Editing a nanobody against a LexA DNA-binding domain protein

Our target was a LexA repressor DNA-binding domain-containing protein from Peptoclostridium litorale: MADDVKEYEITSLESQMLEYIRECQQVYCCSPTQREIGCRVDRCVSIVNRHLKKLENAGILKLRGVRRIEVVSASGDRKIRND

Our starting binder was this nanobody: QVQLQESGGGLVQAGGSLRLSCKASGIIFSEYIMTWYRQAPGKERELVALITREGNRVTVDSVKGRFTISRDNVQNTVYLEMNNLKPEDTAVYYCNAYLQSAGAEYWGQGTQVTVSS

Structure prediction before any mutation:
């Protein structure tokens, strides 16, 4: 089954949130909490949560729990191991 | 080794168009989220557009309707088509490849885009 290709627009705030999430994954090997995102982008948790849910609904990320935000991984578990 | 090589930048008058390309080697390209970032002098790098494995396209609102990201998984290339360019689009544009499940992220060296009034 072919899935429909979708187009999404995000705000500058949302792009800053995504970049911070990617940064934390690279530096600390975990996602930031919503409060930590709020501190980084100078917004309260309720605003951060609203924007995170918008990004999840768009398919850009998945909210899996505290410190578990996945930035788009369509198959998620397709790993190439050559060890 | 992994290489991302951008091309297509240059000097263009306001209102003009450019098409950036980023050719990838050394990765399973179809598995990666491809992103274009830009960085103007003295500014923080900012996300411009991204395209998922499935082809879903995301753009930041400042470039909506003017920039289009696309990918060709046969040519291992991601594109950024830029139309109606404005002086504020002047920046170095960077290609990024990201696969969270493998903890992998790669950057190109960047291509300069200069938009004169």
């Amino acid at each position: 089954m072919a899935d429909d290709v979708k187009e999404y627009e995000i705000t500058s705030l949302e792009s800053q949130m995504l970049e911070y999430i990617r940064e934390c994954q690279q530096v600390y090997c975990c996602s930031p909490t919503q409060r930590e995102i709020g501190c980084r982008v100078d917004r309260c948790v309720s605003i951060v949560n609203r924007h995170l849910k918008k990004l999840e609904n768009a398919g850009i990320l998945k909210l899996r729990g505290v410190r578990r935000i996945e930035v788009v991984s369509a198959s998620g578990d397709r790993k190439i191991r050559n060890d | 080794q992994v290489q991302l090589q951008e091309s297509g930048g240059g000097l263009v008058q306001a209102g003009g168009s450019l098409r950036l390309s980023c050719k990838a080697s050394g990765i399973i390209f179809s598995e990666y989220i491809m992103t274009w970032y830009r960085q103007a002098p003295g500014k923080e790098r900012e996300l411009v557009a991204l395209i998922t494995r499935e082809g879903n396209r995301v753009t930041v609102d400042s470039v909506k309707g003017r920039f289009t990201i696309s990918r060709d998984n046969v040519q291992n290339t991601v594109y950024l088509e830029m139309n109606n360019l404005k002086p504020e689009d002047t920046a170095v544009y960077y290609c990024n490849a990201y696969l969270q499940s493998a903890g992998a992220e790669y950057w190109g060296q960047g291509t300069q885009v200069t938009v004169s009034s």

Residues are numbered sequentially along each chain, not by an antibody scheme. Every structure and every change in binding here was predicted by computation, and none was confirmed by measurement.

Let's begin with the site, as the starting model had it. The binder's R57 to D61, running from CDR2 into the framework, paired backbone to backbone with the target's strand from K6 to I10. Binder R57 and K64 made salt bridges to target E7 and E9, and binder V58 rested on target Y8, I10 and I60. Along a target helix, R22 hydrogen-bonded to binder T35 and Y37. Binder I33 and T52 leaned on target V72, while CDR3 reached target R22, Q26 and I69 to V71.

Each step edited the parent sequence, meaning the best design up to that point.

Step 1. Relative to the starting sequence, G103Y made the predicted interaction with the target much stronger. This CDR3 glycine had only grazed target Q26. The tyrosine lay against target Q25, C29 and C30, with a backbone hydrogen bond to Q26. The binder shifted, its Y98 gaining contacts with target Q25 and Q26 while its T35 and Y37 lost their bonds to target R22. Covering bare surface with a broad ring probably outweighed that loss. G103Y was carried forward.

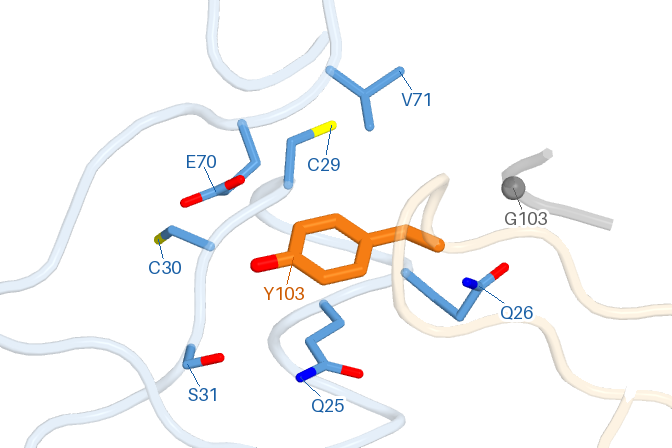
G103Y near target Q25, Q26, C29 and C30, with the old side chain gray, the new one orange and target residues blue. Each close-up shows one of several predicted models, with close polar atoms joined by dashes; the text counts only contacts that most of the models share.

Step 2. In the I33L variant, predicted recognition of the target was much poorer. In CDR1, the isoleucine now sat on target I60, whereas the leucine moved to V72 as the binder repositioned. The bonds to target R22 returned, but binder T52 left target G59, and binder N56 lost target Y8 and A58. A small change in shape had apparently unseated CDR2 in this parent sequence, which stayed in place.

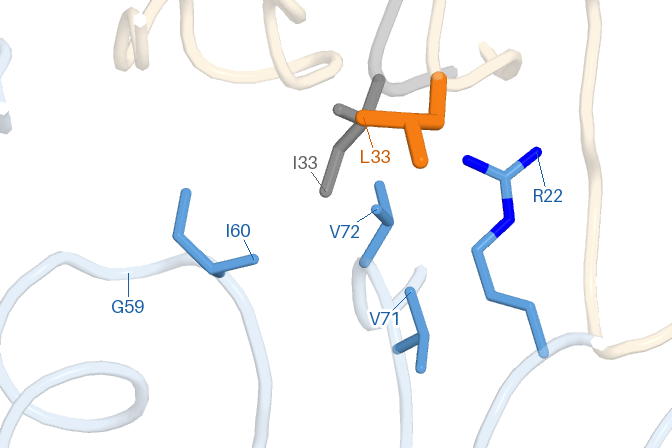
I33L beside target I60 and V72.

Step 3. When introduced into this binder, L50G greatly impaired predicted binding. The CDR2 leucine had rested against target I60, and without it the complex could not be modelled reliably. We therefore have no new contacts to read, although removing a hydrophobic side chain plausibly left a hollow. The edit was dropped.

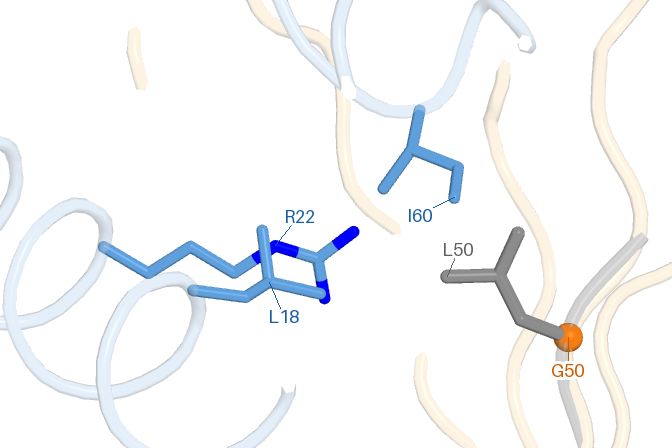
L50G laid onto the parent's pose, near target L18, R22 and I60.

Step 4. So, I33T/L50K/Y103L versus the parent sequence: the variant was predicted to bind far more weakly. Binder I33 and L50 had both touched target I60, and binder Y103 had covered target Q25, C29 and C30. No dependable arrangement emerged for the variant. Polar and charged groups beside an isoleucine could be costly, as could losing the ring, but we cannot divide the blame. None of these edits was kept.

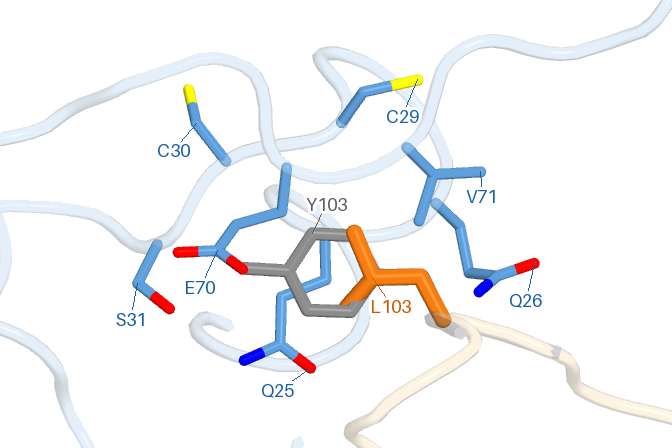
Y103L laid onto the parent's pose, near target Q25, Q26, C29 and C30.

Step 5. Next came T52N, and the result was a much looser predicted binder than the parent sequence. The CDR2 threonine had nestled against target G59 and I60, but the asparagine variant's placement was uncertain. Perhaps this pose needed the threonine's methyl group against that nonpolar surface. The parent sequence was retained.

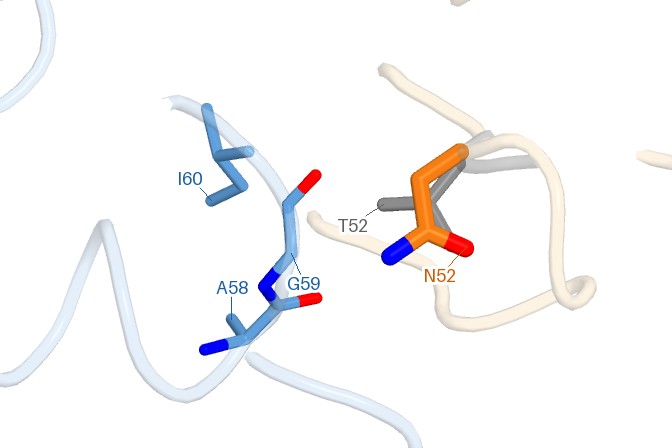
T52N laid onto the parent's pose, near target A58, G59 and I60.

Step 6. Edited by I33L/R53G/E105Q, the binder was expected to hold the target more strongly. In CDR2, R53 had lacked a stable partner, whereas the glycine formed a backbone-to-backbone hydrogen bond with target S73. Binder position 33 moved from target I60 to S73, and position 105 in CDR3 stayed against target Q26. As the pose shifted, binder E31 engaged target S73 and A74, binder T35 regained target R22, and binder L50 and T52 drew away from target I60.

Notice that I33L, unfavorable alone, now belonged to a favorable set. Glycine may have let CDR2 approach the target's loop, but no edit can take sole credit. All three were carried forward.

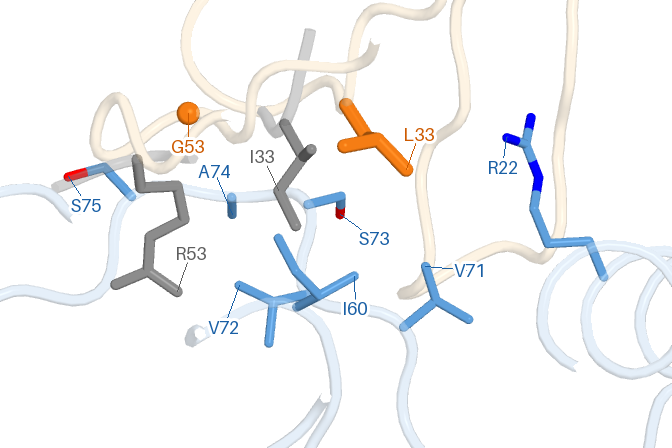
I33L and R53G near target I60, V72, S73 and A74.

Step 7. Against the new parent sequence, G55L made the predicted interaction weaker. Like the CDR2 glycine it replaced, the leucine only brushed target V5 and K6, and neighboring binder N56 lost its hydrogen bond to the backbone of target K6. The side chain added little and may have strained the turn, so glycine stayed.

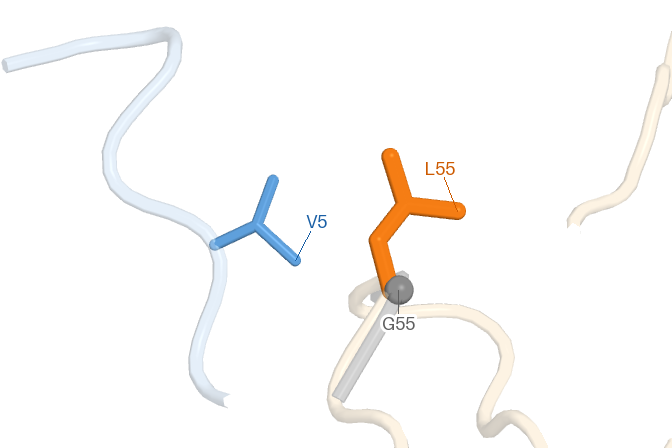
G55L beside target V5.

Step 8. In the L50W variant, modelled recognition of the target was poorer. The leucine by now only skimmed target L18 and I60, whereas the tryptophan pressed against L18, R22, I60 and V71. Yet binder E31 lost its close fit with target A74, as did binder Y98 with target V71. The large ring may have propped the surfaces apart. With glycine also unfavorable earlier, a medium size seemed to suit, and leucine remained.

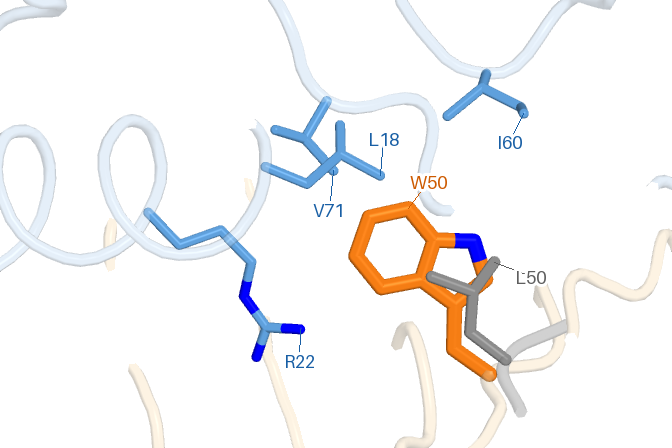
L50W among target L18, R22, I60 and V71.

Step 9. Introduced into the current parent sequence, T52N improved predicted binding. The threonine had been touching target V72. The asparagine kept that contact, reached S73 and hydrogen-bonded to the backbone of G59, while binder E54 also settled against target V72. This was the very edit from step 5, but position 52 had since moved away from target I60, presumably to a spot where an amide could be satisfied. T52N was carried forward.

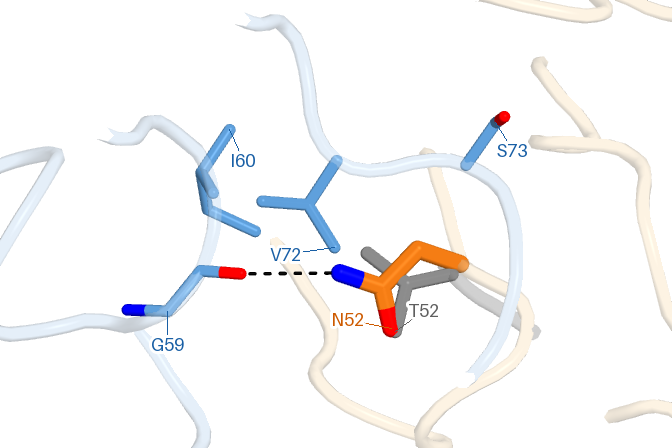
T52N among target G59, I60, V72 and S73.

Step 10. So, E54T versus the parent sequence: they were predicted to bind about equally. The CDR2 glutamate had lain against target V72 and S75, and the shorter threonine kept only S75. Binder N56 also lost its bond to the backbone of target G59. The contacts don't explain why these losses cost so little. With nothing gained, E54 stayed.

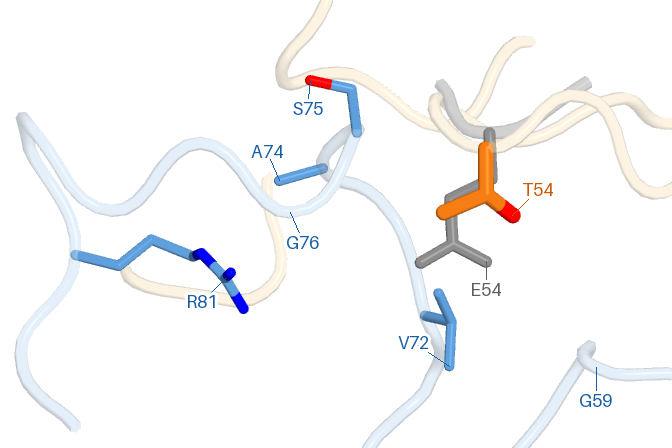
E54T near target V72, A74 and S75.

Step 11. We then came to N52G, which gave a far looser predicted binder than the parent sequence. The asparagine's bond to target G59 and its contact with V72 disappeared, leaving glycine only grazing S73. Binder E31, E54 and N56 lost contacts too, though binder Q100 gained target Q25. The asparagine seemed to brace its neighborhood in this pose, and it was kept.

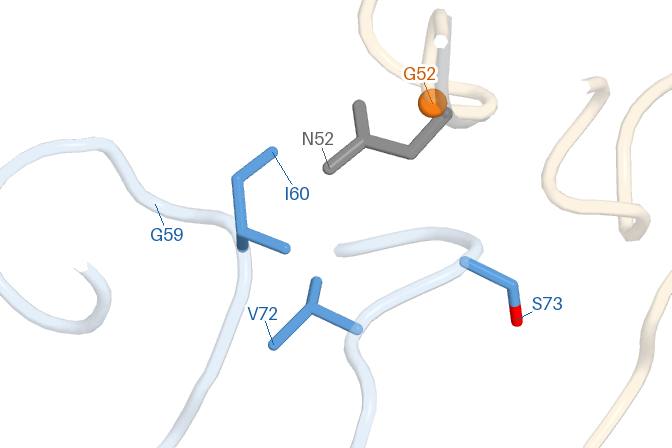
N52G near target G59, V72 and S73.

Step 12. With N56Q/L99T/Y103Q, the binder was expected to hold the target less strongly. In CDR2, N56 had bridged the backbones of target K6 and G59, while glutamine merely touched G59. In CDR3, position 99 stayed marginal to target S73 either way, and Q103 only brushed target Q25 and C29, without the tyrosine's backbone bond to Q26. Binder T59 gained a bond to target E7, but binder E31 and Y98 lost contacts. Either glutamine could have been responsible, and the set was dropped.

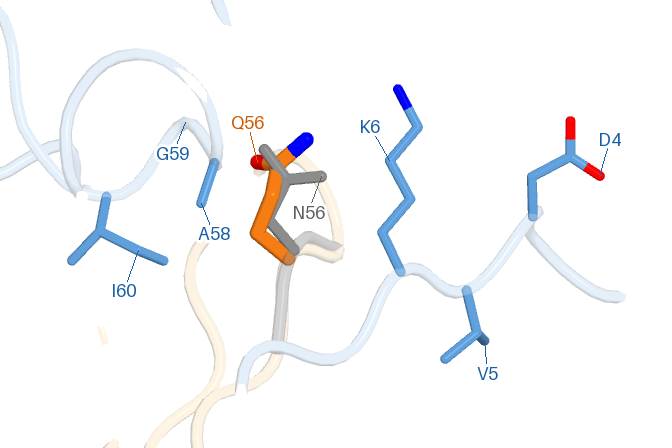
N56Q near target V5, K6 and G59.

Step 13. Relative to the parent sequence, Q100L made the predicted interaction much weaker. This CDR3 glutamine had lain along target E70 and V71, hydrogen-bonding to the V71 backbone. Leucine touched target Q25 and E70 and kept a backbone bond to S73, but its side chain cannot hydrogen-bond. Binder E31 also came off target A74, and binder N52 off target V72. The exposed target backbone apparently needed a polar partner, and Q100 stayed.

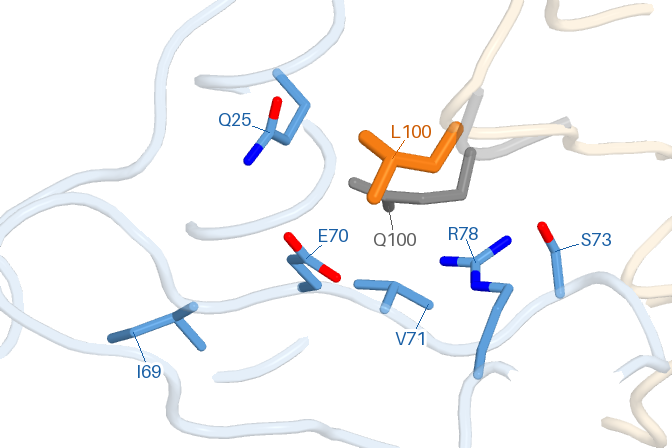
Q100L near target Q25, E70, V71 and S73.

Step 14. In the G53L variant, predicted recognition was far poorer. The glycine's backbone bond with target S73 vanished, and leucine found no lasting contact, much like the original arginine. Binder E31 lost its hold on target S73 and A74 as well. This single edit suggested that the close approach left little room for a bulky side chain. Glycine was retained.

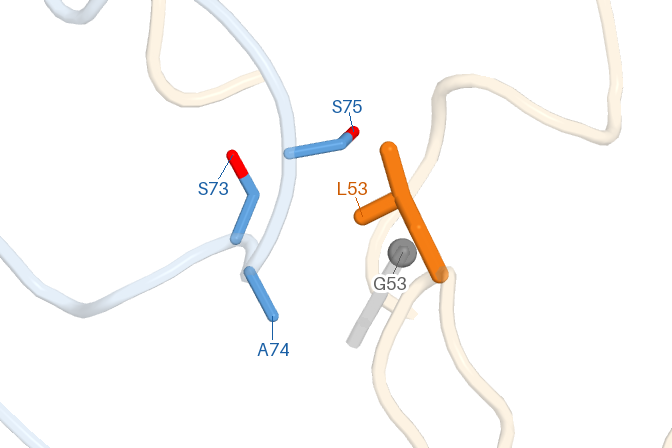
G53L beside target S73, A74 and S75.

Step 15. Introduced together, S30G/Y98L/Y103F greatly impaired predicted binding. Position 30 in CDR1 was peripheral before and after. Binder Y98 had spanned target R22, Q26 and V71 and hydrogen-bonded to Q25, whereas leucine made just a backbone bond to S73. Binder F103 kept target C29 but lost Q25 and Q26, and binder E31 let go of target S73 and A74. The tyrosines were the likelier causes, though neither edit was isolated. The parent sequence stood.

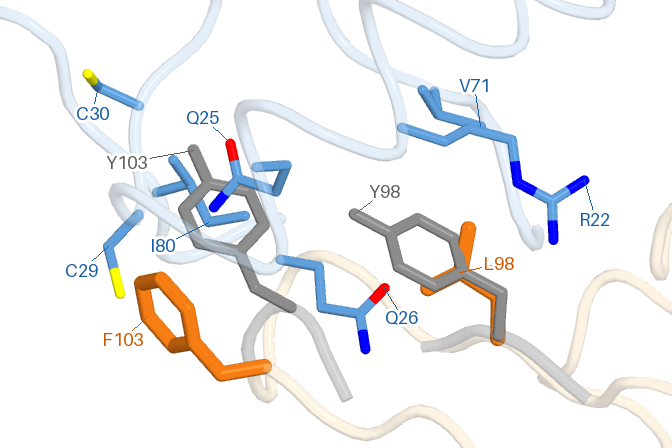
Y98L and Y103F near target R22, Q25, Q26, C29 and V71.

Step 16. So, N56Y versus the parent sequence: the variant was predicted to bind much more weakly. Tyrosine still touched target K6 but made neither of the asparagine's bonds to the K6 and G59 backbones. Binder N52 lost its own bond to target G59, and binder E31 left target A74. Since glutamine had also lost the bridge, a short amide appeared to fit this gap best. N56 stayed.

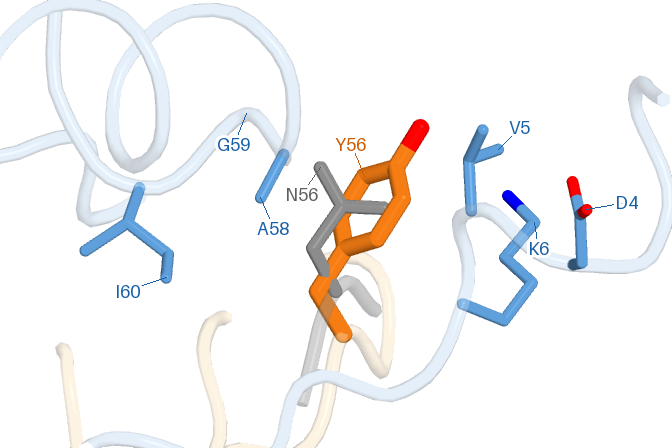
N56Y near target V5, K6 and G59.

Step 17. With N52Q under evaluation, the resulting binder was predicted to be looser than the parent sequence. Glutamine kept the bond to the backbone of target G59 and added bonds to the V72 backbone and to S75. However, it gave up the asparagine's snug fit against target V72 and S73, and binder E31 lost target S73 and A74. The extra length probably displaced that loop, outweighing the new bonds. Asparagine was kept.

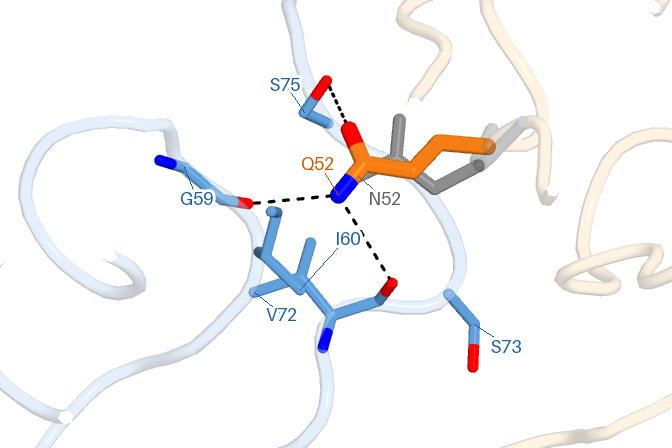
N52Q among target G59, V72, S73 and S75.

The best design overall was therefore the one from step 9, carrying I33L/T52N/R53G/G103Y/E105Q and predicted with a confident interface to bind far better than the start: QVQLQESGGGLVQAGGSLRLSCKASGIIFSEYLMTWYRQAPGKERELVALINGEGNRVTVDSVKGRFTISRDNVQNTVYLEMNNLKPEDTAVYYCNAYLQSAYAQYWGQGTQVTVSS

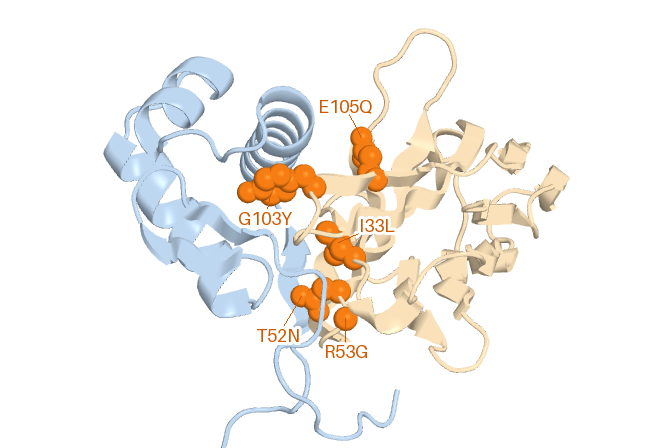
The whole final complex, with the target pale blue, the binder pale orange and side chains that differ from the start as orange spheres.

So what did this target want? The predictions favored a binder paired along the target's K6 to I10 strand, with hydrophobic V58 against target Y8, I10 and I60, and basic R57 and K64 facing target E7 and E9. Target R22 took hydrogen bonds from binder T35, Y37, N96 and Q105. Apart from 105, these binder positions were never edited, so their roles rest on modelled contacts alone.

Among the edited positions, the predictions favored short amides at 52 and 56 to meet the target's G59 and K6 backbones, glycine at 53 and 55, and a medium hydrophobe at 50. In CDR3 they favored glutamine at 100 for the backbone of target V71, and tyrosines at 98 and 103 around target Q25 and Q26, although 98 was only changed alongside other edits. Position 54 tolerated threonine, and leucine at 33 was favored only in combination.

They disfavored bulk in the CDR2 turn, both emptying and overfilling position 50, and hydrophobic replacements for the amides that bonded to target backbone. Many weaker variants also loosened binder E31 from target S73 or A74, even while gaining contacts elsewhere. And as T52N showed, what a position preferred in these models depended on the pose the rest of the binder gave it.